Designing a nanobody against a Chryseobacterium GLPGLI family protein

The target is a GLPGLI family protein from Chryseobacterium, possibly just one domain of it.

Target sequence: MMKNFLPRLISFVVIFFLSNQVYSQNLMFVYDYTYKPDSLSENSEKEPMFLWINNKQSTFASYERLTTDSLYVHDKNTDFTKGKIFWKINKSLSSGEITETQYSYPVMYSFPDDIKLSWELINETKTSFGYTLYKAKTRFRGRIWEAWYCPKIPISDGPFKFKGLPGIIFEISDTRNAHSFSLIKLYKTNLDVSGLKSSLFIDKQQRISKKEYLKLKKIELDDPARGFKADVYSGKIVLKDRDPNEIIRGIEKKALEDRKKNNNPIELNQH

Starting nanobody: DVQLVESGGGLVQPGGSLRLSCAASESISSINFLAWYRQGPGEQRELVAVISNSGSTQYADSVKGRFTISRDNAKNMVYLLMSNLRPEDTAVYYCNRGGLLPWGQGTQVTVSS

Backbone model:
Amino acid sequence: MMKNFLPRLISFVVIFFLSNQVYSQNLMFVYDYTYKPDSLSENSEKEPMFLWINNKQSTFASYERLTTDSLYVHDKNTDFTKGKIFWKINKSLSSGEITETQYSYPVMYSFPDDIKLSWELINETKTSFGYTLYKAKTRFRGRIWEAWYCPKIPISDGPFKFKGLPGIIFEISDTRNAHSFSLIKLYKTNLDVSGLKSSLFIDKQQRISKKEYLKLKKIELDDPARGFKADVYSGKIVLKDRDPNEIIRGIEKKALEDRKKNNNPIELNQH
Amino acid sequence: DVQLVESGGGLVQPGGSLRLSCAASESISSINFLAWYRQGPGEQRELVAVISNSGSTQYADSVKGRFTISRDNAKNMVYLLMSNLRPEDTAVYYCNRGGLLPWGQGTQVTVSS
């Protein structure tokens, strides 16, 4: 029972949005993220994601990893690694600056992402959880995204890199149904998410430009065994009974198989 | 921080018109949206109209067809043209970015019966 130390999620704390104080509250939004890793398959994956807002800053990352790490950091329980999403997005809500953090073996890289979203506001509404939601659309990095936002919660933020609407985004999905985020929980918290000791919040991050990150990613794609080769050459890994070329071929085969099944990222056209 | 200053309010008869202005201290061309809000006596502040950086607009149902929001990026201005005003439109009107900026003093609109 990973949730015994966290506030009960449901039901709420009804959050009253009293004028000028909304961005100073310590708020947690939890989204159900559904995605299709392989565009040729109907199989989908799900992972709960959190959007943590405090002092006009936000963090978007895996909720499953957050709850596991925060509950059992001191107990050293190996079940802490159940979440599959290792990247995170940090936003300054006042300046609009975005920092993306990605894991690329063996390093966590952080880099700025200069984004300008141009929203088309659409005069269409619906009701969800007693709130009136308003529709907006944007084209972003190879996909068309449709969002439903709530002006009664006057926080200009949302899942992933989506922001810039006059209320919190309750729902956003691409028009090909490859990626979908739906708000499922909202509560106030006393947690300081930035201070948690987990793989998502390691202080030792290498900061680089986005251009440099994309170069490193291409090198990794072109030679997936590169890190293993370097470790064997330097003596960091010593093989007794195995041919290193056999292991290299295995790494290359697995990378090819993984690419066949993971071809449908949130952001297209990054090269 | 960008400062927003509202003006153009006043006393008007039912059926009358007013144009509210919102002057920005900095360029607004990069701001993703700007909006007008209003707060009536004893009420919470509510969204009235939104204009995005692409020029698309949305309106609260209570003002649709009567109010028009526009922006002039060269002048750093956002406008609210209010037509066919009704007593229930009486409020202090504010412009903002969904609460991301300090709220100004607003501009009072009073529609006398």
């Amino acid at each position: 029972m990973m949730k015994n130390f966290l506030p009960r999620l449901i039901s709420f704390v009804v959050i009253f949005f009293l004028s000028n104080q909304v961005y100073s509250q310590n708020l947690m939004f939890v989204y159900d993220y559904t995605y299709k890793p392989d565009s040729l398959s109907e199989n989908s994956e799900k992972e709960p994601m959190f959007l943590w807002i405090n002092n006009k800053q936000s963090t978007f990352a895996s909720y499953e990893r957050l709850t596991t790490d925060s509950l059992y950091v001191h107990d050293k329980n190996t079940d802490f690694t159940k979440g599959k999403i290792f990247w995170k997005i940090n936003k300054s809500l006042s300046s609009g600056e975005i920092t993306e953090t990605q894991y690329s073996y063996p390093v966590m890289y952080s880099f700025p992402d200069d984004i300008k979203l141009s929203w088309e506001l659409i005069n269409e509404t619906k009701t969800s959880f007693g709130y009136t939601l308003y529709k907006a659309k944007t084209r972003f990095r190879g996909r068309i995204w449709e969002a439903w936002y709530c002006p009664k919660i006057p926080i200009s933020d949302g899942p992933f890199k989506f922001k810039g609407l006059p209320g919190i985004i309750f729902e956003i999905s691409d028009t090909r149904n490859a990626h979908s985020f739906s708000l499922i929980k909202l509560y106030k918290t006393n947690l300081d998410v930035s201070g948690l000791k987990s793989s998502l919040f390691i202080d030792k991050q290498q900061r680089i430009s986005k251009k440099e990150y994309l170069k490193l990613k291409k090198i990794e794609l072109d030679d997936p065994a590169r890190g293993f080769k370097a470790d064997v050459y330097s003596g960091k890994i010593v093989l007794k009974d195995r041919d290193p070329n056999e292991i290299i071929r295995g790494i290359e085969k697995k990378a090819l198989e993984d690419r066949k099944k993971n071809n449908n990222p949130i952001e297209l056209n990054q090269h | 921080d960008v400062q927003l200053v509202e003006s153009g309010g006043g006393l008007v008869q039912p059926g009358g018109s007013l144009r509210l202005s919102c002057a920005a201290s900095e360029s607004i061309s990069s701001i993703n949206f700007l909006a007008w809000y209003r707060q009536g006596p004893g009420e919470q502040r509510e969204l009235v109209a939104v204009i995005s950086n692409s020029g698309s607009t949305q309106y609260a149902d209570s003002v649709k067809g009567r109010f028009t929001i526009s922006r002039d990026n060269a002048k750093n201005m956002v406008y609210l043209l209010m037509s066919n005003l009704r007593p229930e439109d009486t409020a202090v009107y504010y412009c903002n970015r969904g609460g991301l900026l300090p709220w100004g003093q607003g501009t009072q609109v009073t529609v006398s019966s």

Numbering runs sequentially along each chain and follows no antibody scheme. The site is mostly loops, bordered by strands, and combines nonpolar side chains such as target Leu121 and Pro166 with backbone groups available for hydrogen bonding. The starting binder meets it with its three variable loops, CDR1 to CDR3, and some framework residues.

Every structure, gain, loss and tie here is computed rather than measured. Each variant makes swaps in the best binder so far, the incumbent, and is compared with it.

Problem: What does p.Ser54Leu + p.Gly98Gln, in CDR2 and CDR3, do to the starting design?

Solution: The variant outperforms it in silico and becomes the incumbent. Binder Ser54 hydrogen-bonds to the backbone of target Trp119, whereas Leu54 only grazes target Ser118. Binder position 98 trades a backbone hydrogen bond to target Tyr23 for glancing contacts with target Pro154, Ser156, Gly164 and Pro166. These changes do not explain the gain. New contacts elsewhere may help, including binder Phe33 with target Leu121 and binder Asp61 with target Thr125, but neither swap can be credited alone.

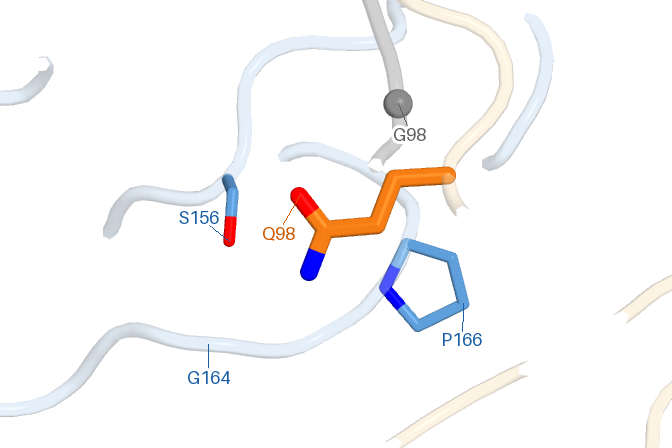
The p.Gly98Gln swap, with the old residue gray, the new side chain orange, and target Ser156, Gly164 and Pro166 blue. The close-ups each come from a single predicted structure, whose polar contacts are dashed; a bond that most other predictions lack is treated as absent in the text.

Problem: How does p.Phe33Ile, in CDR1, fare?

Solution: It outperforms the incumbent by a wide margin in silico and is kept. Like phenylalanine, isoleucine rests against target Trp119, Leu121 and Pro166, but it gives up target Gly164 and Leu165. The binder shifts, so that its Asn32 hydrogen-bonds to the backbone of target Trp119 and its Leu47 reaches target Pro166, while bonds to target Asn123 and Thr125 disappear. The smaller, branched side chain probably lets the binder settle better on this nonpolar patch.

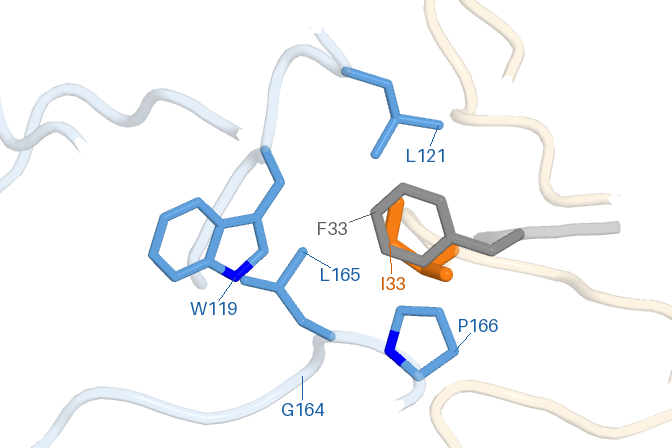
The p.Phe33Ile swap beside target Trp119, Leu121, Gly164, Leu165 and Pro166.

Problem: What follows from p.Asn32Met, also in CDR1?

Solution: This variant underperforms in silico and is dropped. Asparagine lies against target Ser118 and Trp119 and bonds to the latter's backbone, while methionine contacts target Leu117 instead. A thioether cannot donate a hydrogen bond as an amide does, which plausibly accounts for the decline.

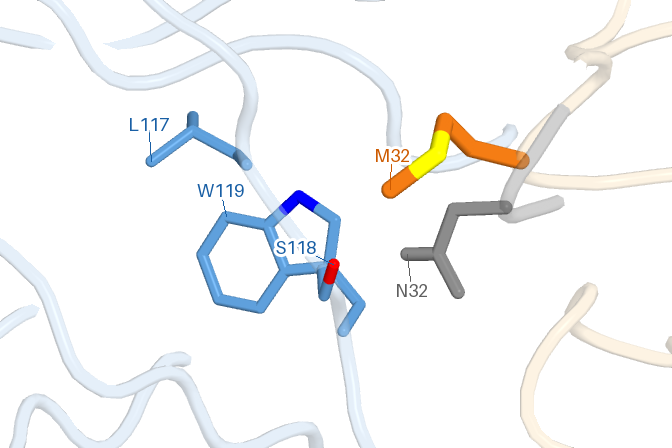
The p.Asn32Met swap with target Leu117, Ser118 and Trp119.

Problem: What is the effect of p.Gln58Phe in CDR2?

Solution: It underperforms severely in silico, and the incumbent stays. Glutamine fits against target Leu121, Tyr134 and Tyr149, and hydrogen-bonds to that last tyrosine and to the backbone of target Ile122 and Lys135. The variant cannot be placed reliably on the target, probably because a phenyl ring supplies none of those bonds.

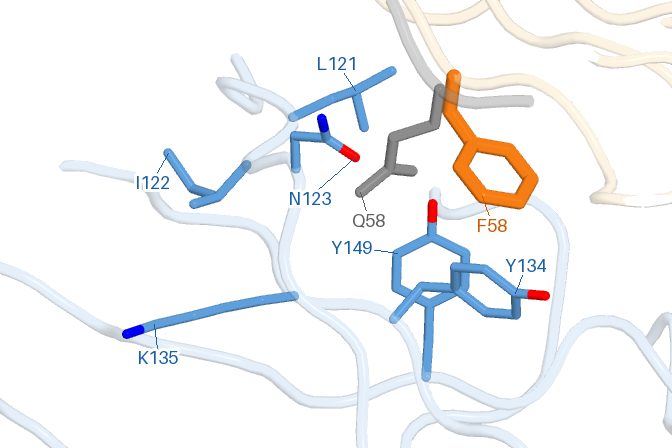
The p.Gln58Phe swap among target Leu121, Ile122, Tyr134, Lys135 and Tyr149.

Problem: How does p.Ser52Arg + p.Gly99Met, spanning CDR2 and CDR3, compare?

Solution: The pair greatly underperforms in silico and is discarded. In the incumbent, binder Ser52 sits against target Leu121, and binder Gly99 just brushes target Tyr23 and Ser156. The variant yields no dependable arrangement to inspect. A long, charged arginine may not fit where serine does, though methionine could also contribute.

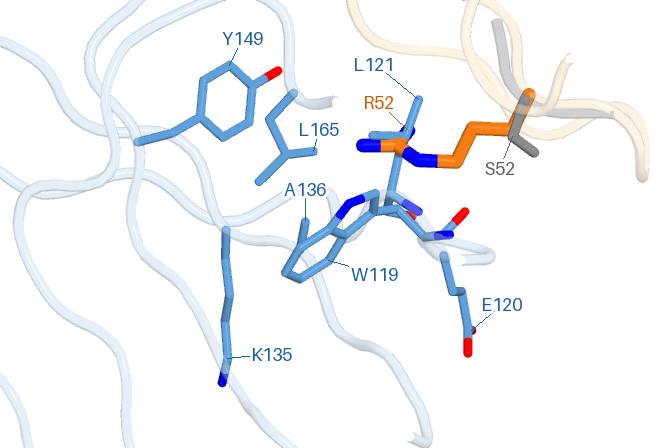
The p.Ser52Arg swap, overlaid on the earlier design's pose, near target Trp119, Glu120, Leu121 and Tyr149.

Problem: What happens with p.Ser52Lys + p.Thr57Pro, both in CDR2?

Solution: In silico it underperforms by a large margin, so neither swap is kept. The binder's position on the target becomes uncertain. Lysine may crowd serine's place at target Leu121. Threonine only skims target Leu121 and Asn123, but proline could distort the backbone between binder Ser56 and Gln58, which both form hydrogen bonds. The two effects cannot be separated.

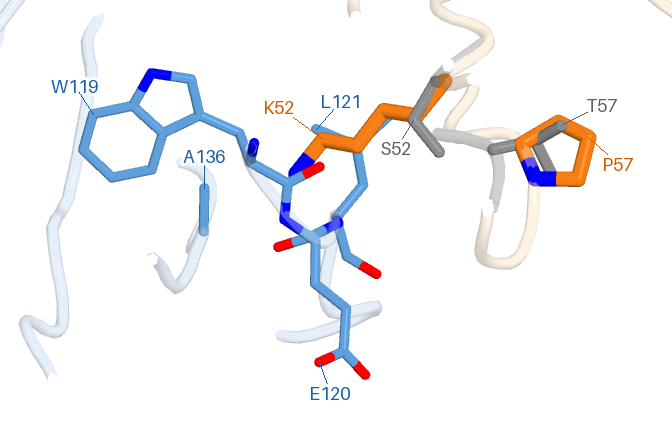
The p.Ser52Lys + p.Thr57Pro swaps, overlaid on the earlier design's pose, with target Trp119, Glu120, Leu121 and Ala136.

Problem: Where does p.Ser56Phe, in CDR2, leave the design?

Solution: The variant underperforms heavily in silico and is set aside. Serine touches target Leu121 and hydrogen-bonds to its backbone. Phenylalanine lies against target Glu120 and Leu121 but loses that bond, suggesting that extra contact surface is a poor substitute for a small, well-placed hydroxyl.

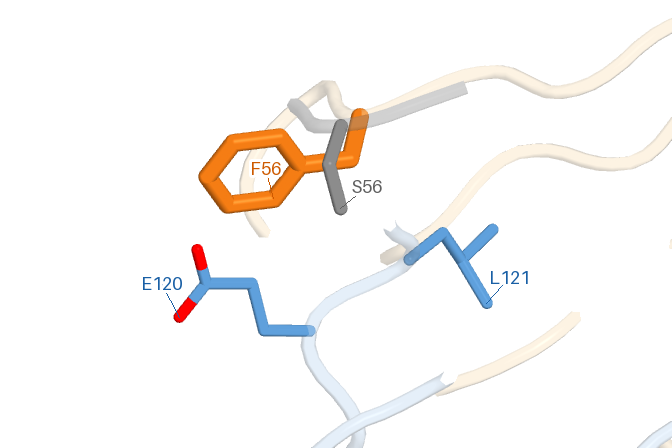
The p.Ser56Phe swap next to target Glu120 and Leu121.

Problem: What does p.Gly99Leu do in CDR3?

Solution: It outperforms the incumbent in silico and replaces it. Where glycine hardly reaches target Tyr23 and Ser156, leucine nestles against target Pro154, Ile155, Ser156 and Pro166. Covering this largely nonpolar surface seems to outweigh the contacts that binder Leu101 loses with target Tyr23 and Lys56.

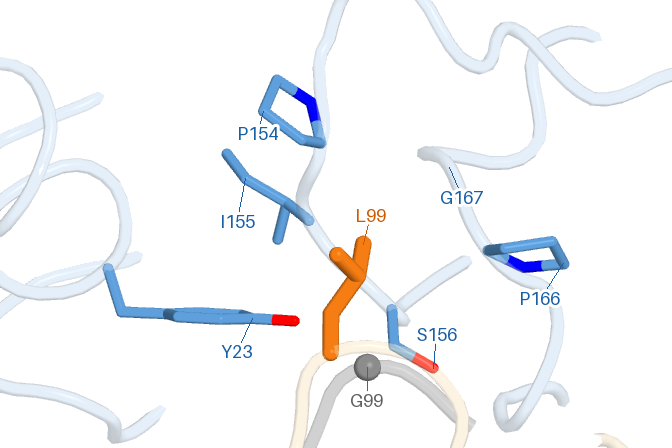
The p.Gly99Leu swap with target Tyr23, Pro154, Ile155, Ser156 and Pro166.

Problem: How does the single CDR2 swap p.Ser52Phe turn out?

Solution: It sharply underperforms in silico and is not adopted. Serine fits against target Leu121, but with phenylalanine no trustworthy complex emerges. Since this swap stands alone and adds no charge, bulk is the likely obstacle, consistent with the arginine and lysine variants.

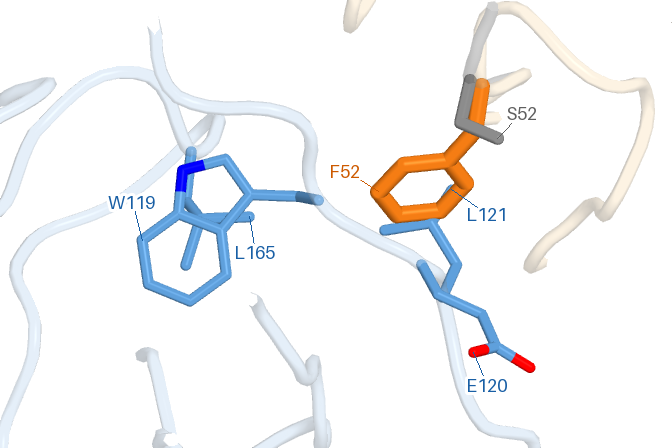
The p.Ser52Phe swap, overlaid on the earlier design's pose, beside target Trp119, Glu120, Leu121 and Leu165.

Problem: What does p.Gln58Phe do in a binder that now carries Leu99?

Solution: Once more it underperforms drastically in silico and is dropped. The glutamine that bonds to target Ile122, Lys135 and Tyr149 is gone, and the binder has no reliable placement. The added CDR3 packing apparently cannot compensate.

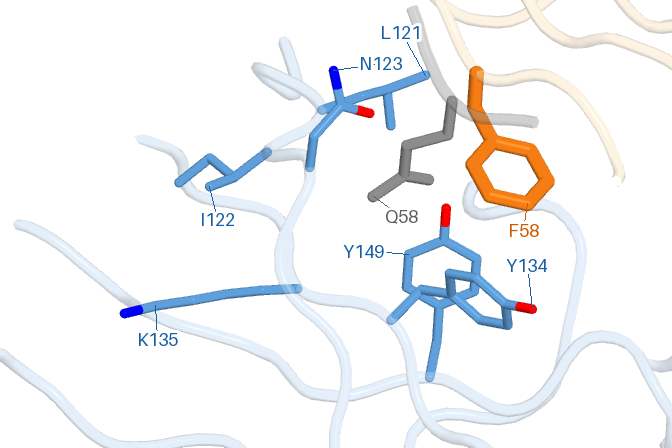
The p.Gln58Phe swap with target Leu121, Ile122, Asn123, Tyr134, Lys135 and Tyr149.

Problem: What comes of p.Ile33Arg + p.Leu99Ile, in CDR1 and CDR3?

Solution: The variant underperforms by far in silico, leaving the incumbent in place. Both original side chains cover nonpolar surface around target Pro166, and their replacements give no convincing binding geometry. Arginine would bring a charge to that patch, while isoleucine branches nearer the backbone than leucine and may fit differently. Either or both could be responsible.

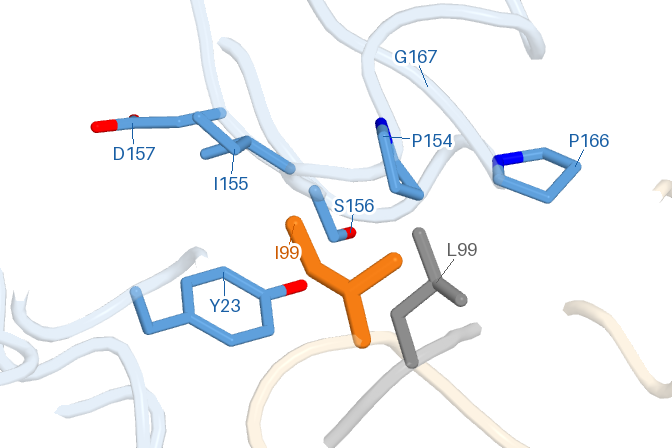
The p.Leu99Ile swap, overlaid on the earlier design's pose, near target Pro154, Ile155, Ser156 and Pro166.

Problem: How does p.Leu54Thr + p.Leu101Glu, in CDR2 and CDR3, perform?

Solution: The pair outperforms the incumbent in silico, and both swaps carry forward. Binder Leu101 has no lasting target contact, whereas Glu101 forms a salt bridge with target Lys56. Binder position 54 goes from grazing target Trp119 to no consistent contact. Binder Leu100 also gains target Ser94, and binder Gln98 loses a backbone hydrogen bond to target Ser156. The charge pairing is a plausible cause, though neither swap is tested alone.

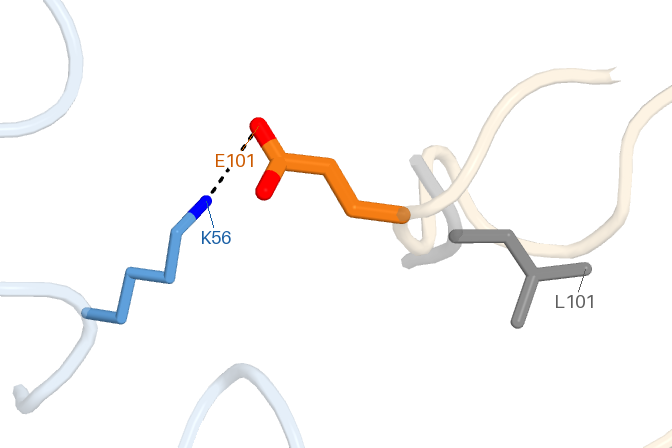
The p.Leu101Glu swap and target Lys56.

Problem: What is the result of p.Ser52Ala in CDR2?

Solution: It roughly matches the incumbent in silico, and serine stays. Alanine contacts target Leu121 as serine does. The hydroxyl therefore seems dispensable, and small size is the simplest reading of all the variants at this position.

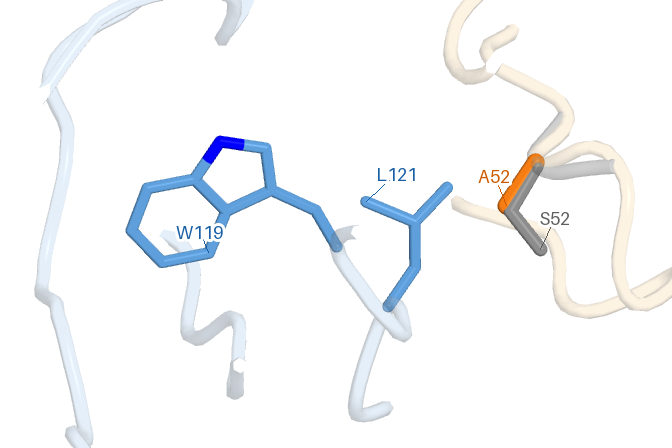
The p.Ser52Ala swap beside target Trp119 and Leu121.

Problem: How does p.Gln98Asn, in CDR3, compare?

Solution: The two designs are about level in silico, so glutamine remains. Glutamine rests on target Gly164, while the shorter asparagine only skims target Ser156 and Gly164. That packing appears to contribute little.

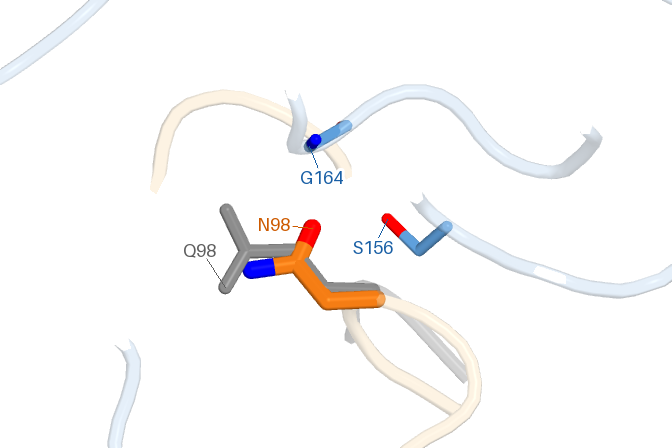
The p.Gln98Asn swap near target Ser156 and Gly164.

Problem: What happens with p.Ile33Phe + p.Gln58His, in CDR1 and CDR2?

Solution: This variant greatly underperforms in silico and is discarded. No credible docking arrangement is found. Phenylalanine undoes the earlier gain at target Trp119, Leu121 and Pro166. Histidine is polar, but its rigid ring may not reproduce glutamine's bonds to target Ile122, Lys135 and Tyr149. Each swap's share of the loss is unknown.

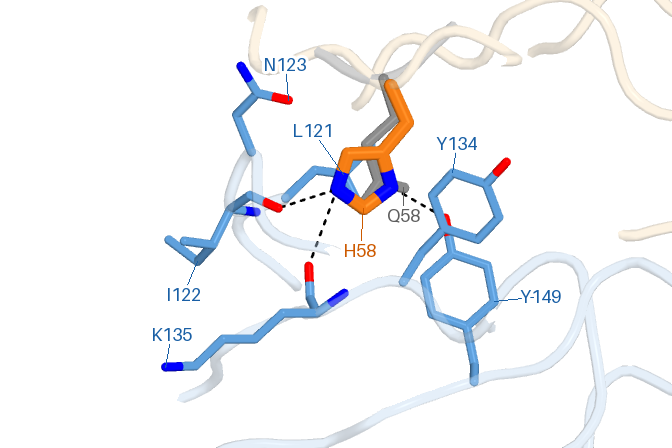
The p.Gln58His swap among target Leu121, Ile122, Tyr134, Lys135 and Tyr149.

Problem: What does p.Ile33Thr do in CDR1?

Solution: It underperforms in silico, and isoleucine is retained. Threonine keeps target Pro166 and hydrogen-bonds to the backbone of target Gly164, but leaves target Trp119 and Leu121. The binder shifts, and its Asn32 loses hold of target Ser118 and Trp119. New hydrogen bonds, including one from binder Tyr37 to the backbone of target Pro166, apparently do not repay those losses.

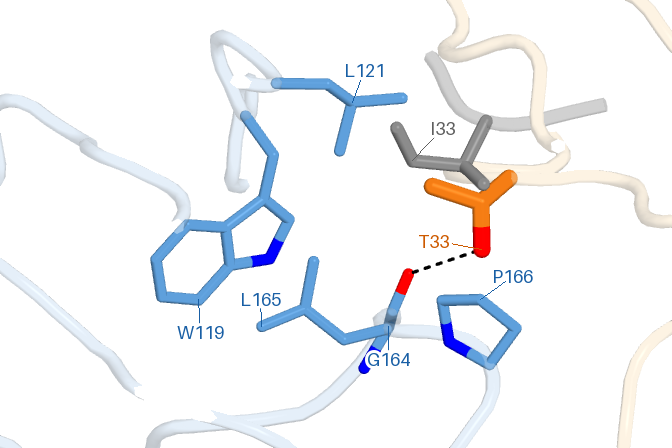
The p.Ile33Thr swap with target Trp119, Leu121, Gly164, Leu165 and Pro166.

The best design overall carries p.Phe33Ile + p.Ser54Thr + p.Gly98Gln + p.Gly99Leu + p.Leu101Glu. It far outperforms the start in silico, and its interface is predicted with confidence.

Final nanobody: DVQLVESGGGLVQPGGSLRLSCAASESISSINILAWYRQGPGEQRELVAVISNTGSTQYADSVKGRFTISRDNAKNMVYLLMSNLRPEDTAVYYCNRQLLEPWGQGTQVTVSS

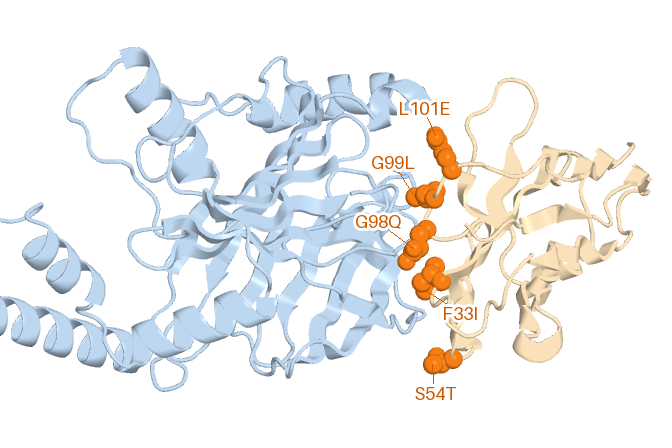
The whole final complex, with the target pale blue, the binder pale orange, and side chains that differ from the start as orange spheres.

Against this target, the predictions favor medium-sized aliphatic side chains at the core. Binder Ile33 covers target Trp119, Leu121 and Pro166, and binder Leu99 covers target Pro154 through Ser156 and Pro166. Binder Leu47 and Val50 add packing but are untested.

Around that core, they favor polar side chains that reach the target's backbone: binder Asn32 to target Trp119, binder Ser56 to target Leu121, and binder Gln58 to target Ile122 and Lys135, with a further bond to the side chain of target Tyr149. Binder position 52 does best small, as serine or alanine. Glutamate at binder position 101, facing target Lys56, looks helpful, although its effect is not isolated. Binder position 98 accepts either amide, and position 54 ends without a stable contact.

The predictions disfavor aromatic rings at binder positions 33, 52, 56 and 58, threonine in place of binder Ile33, and trading the hydrogen bonds of binder Asn32, Ser56 or Gln58 for nonpolar bulk.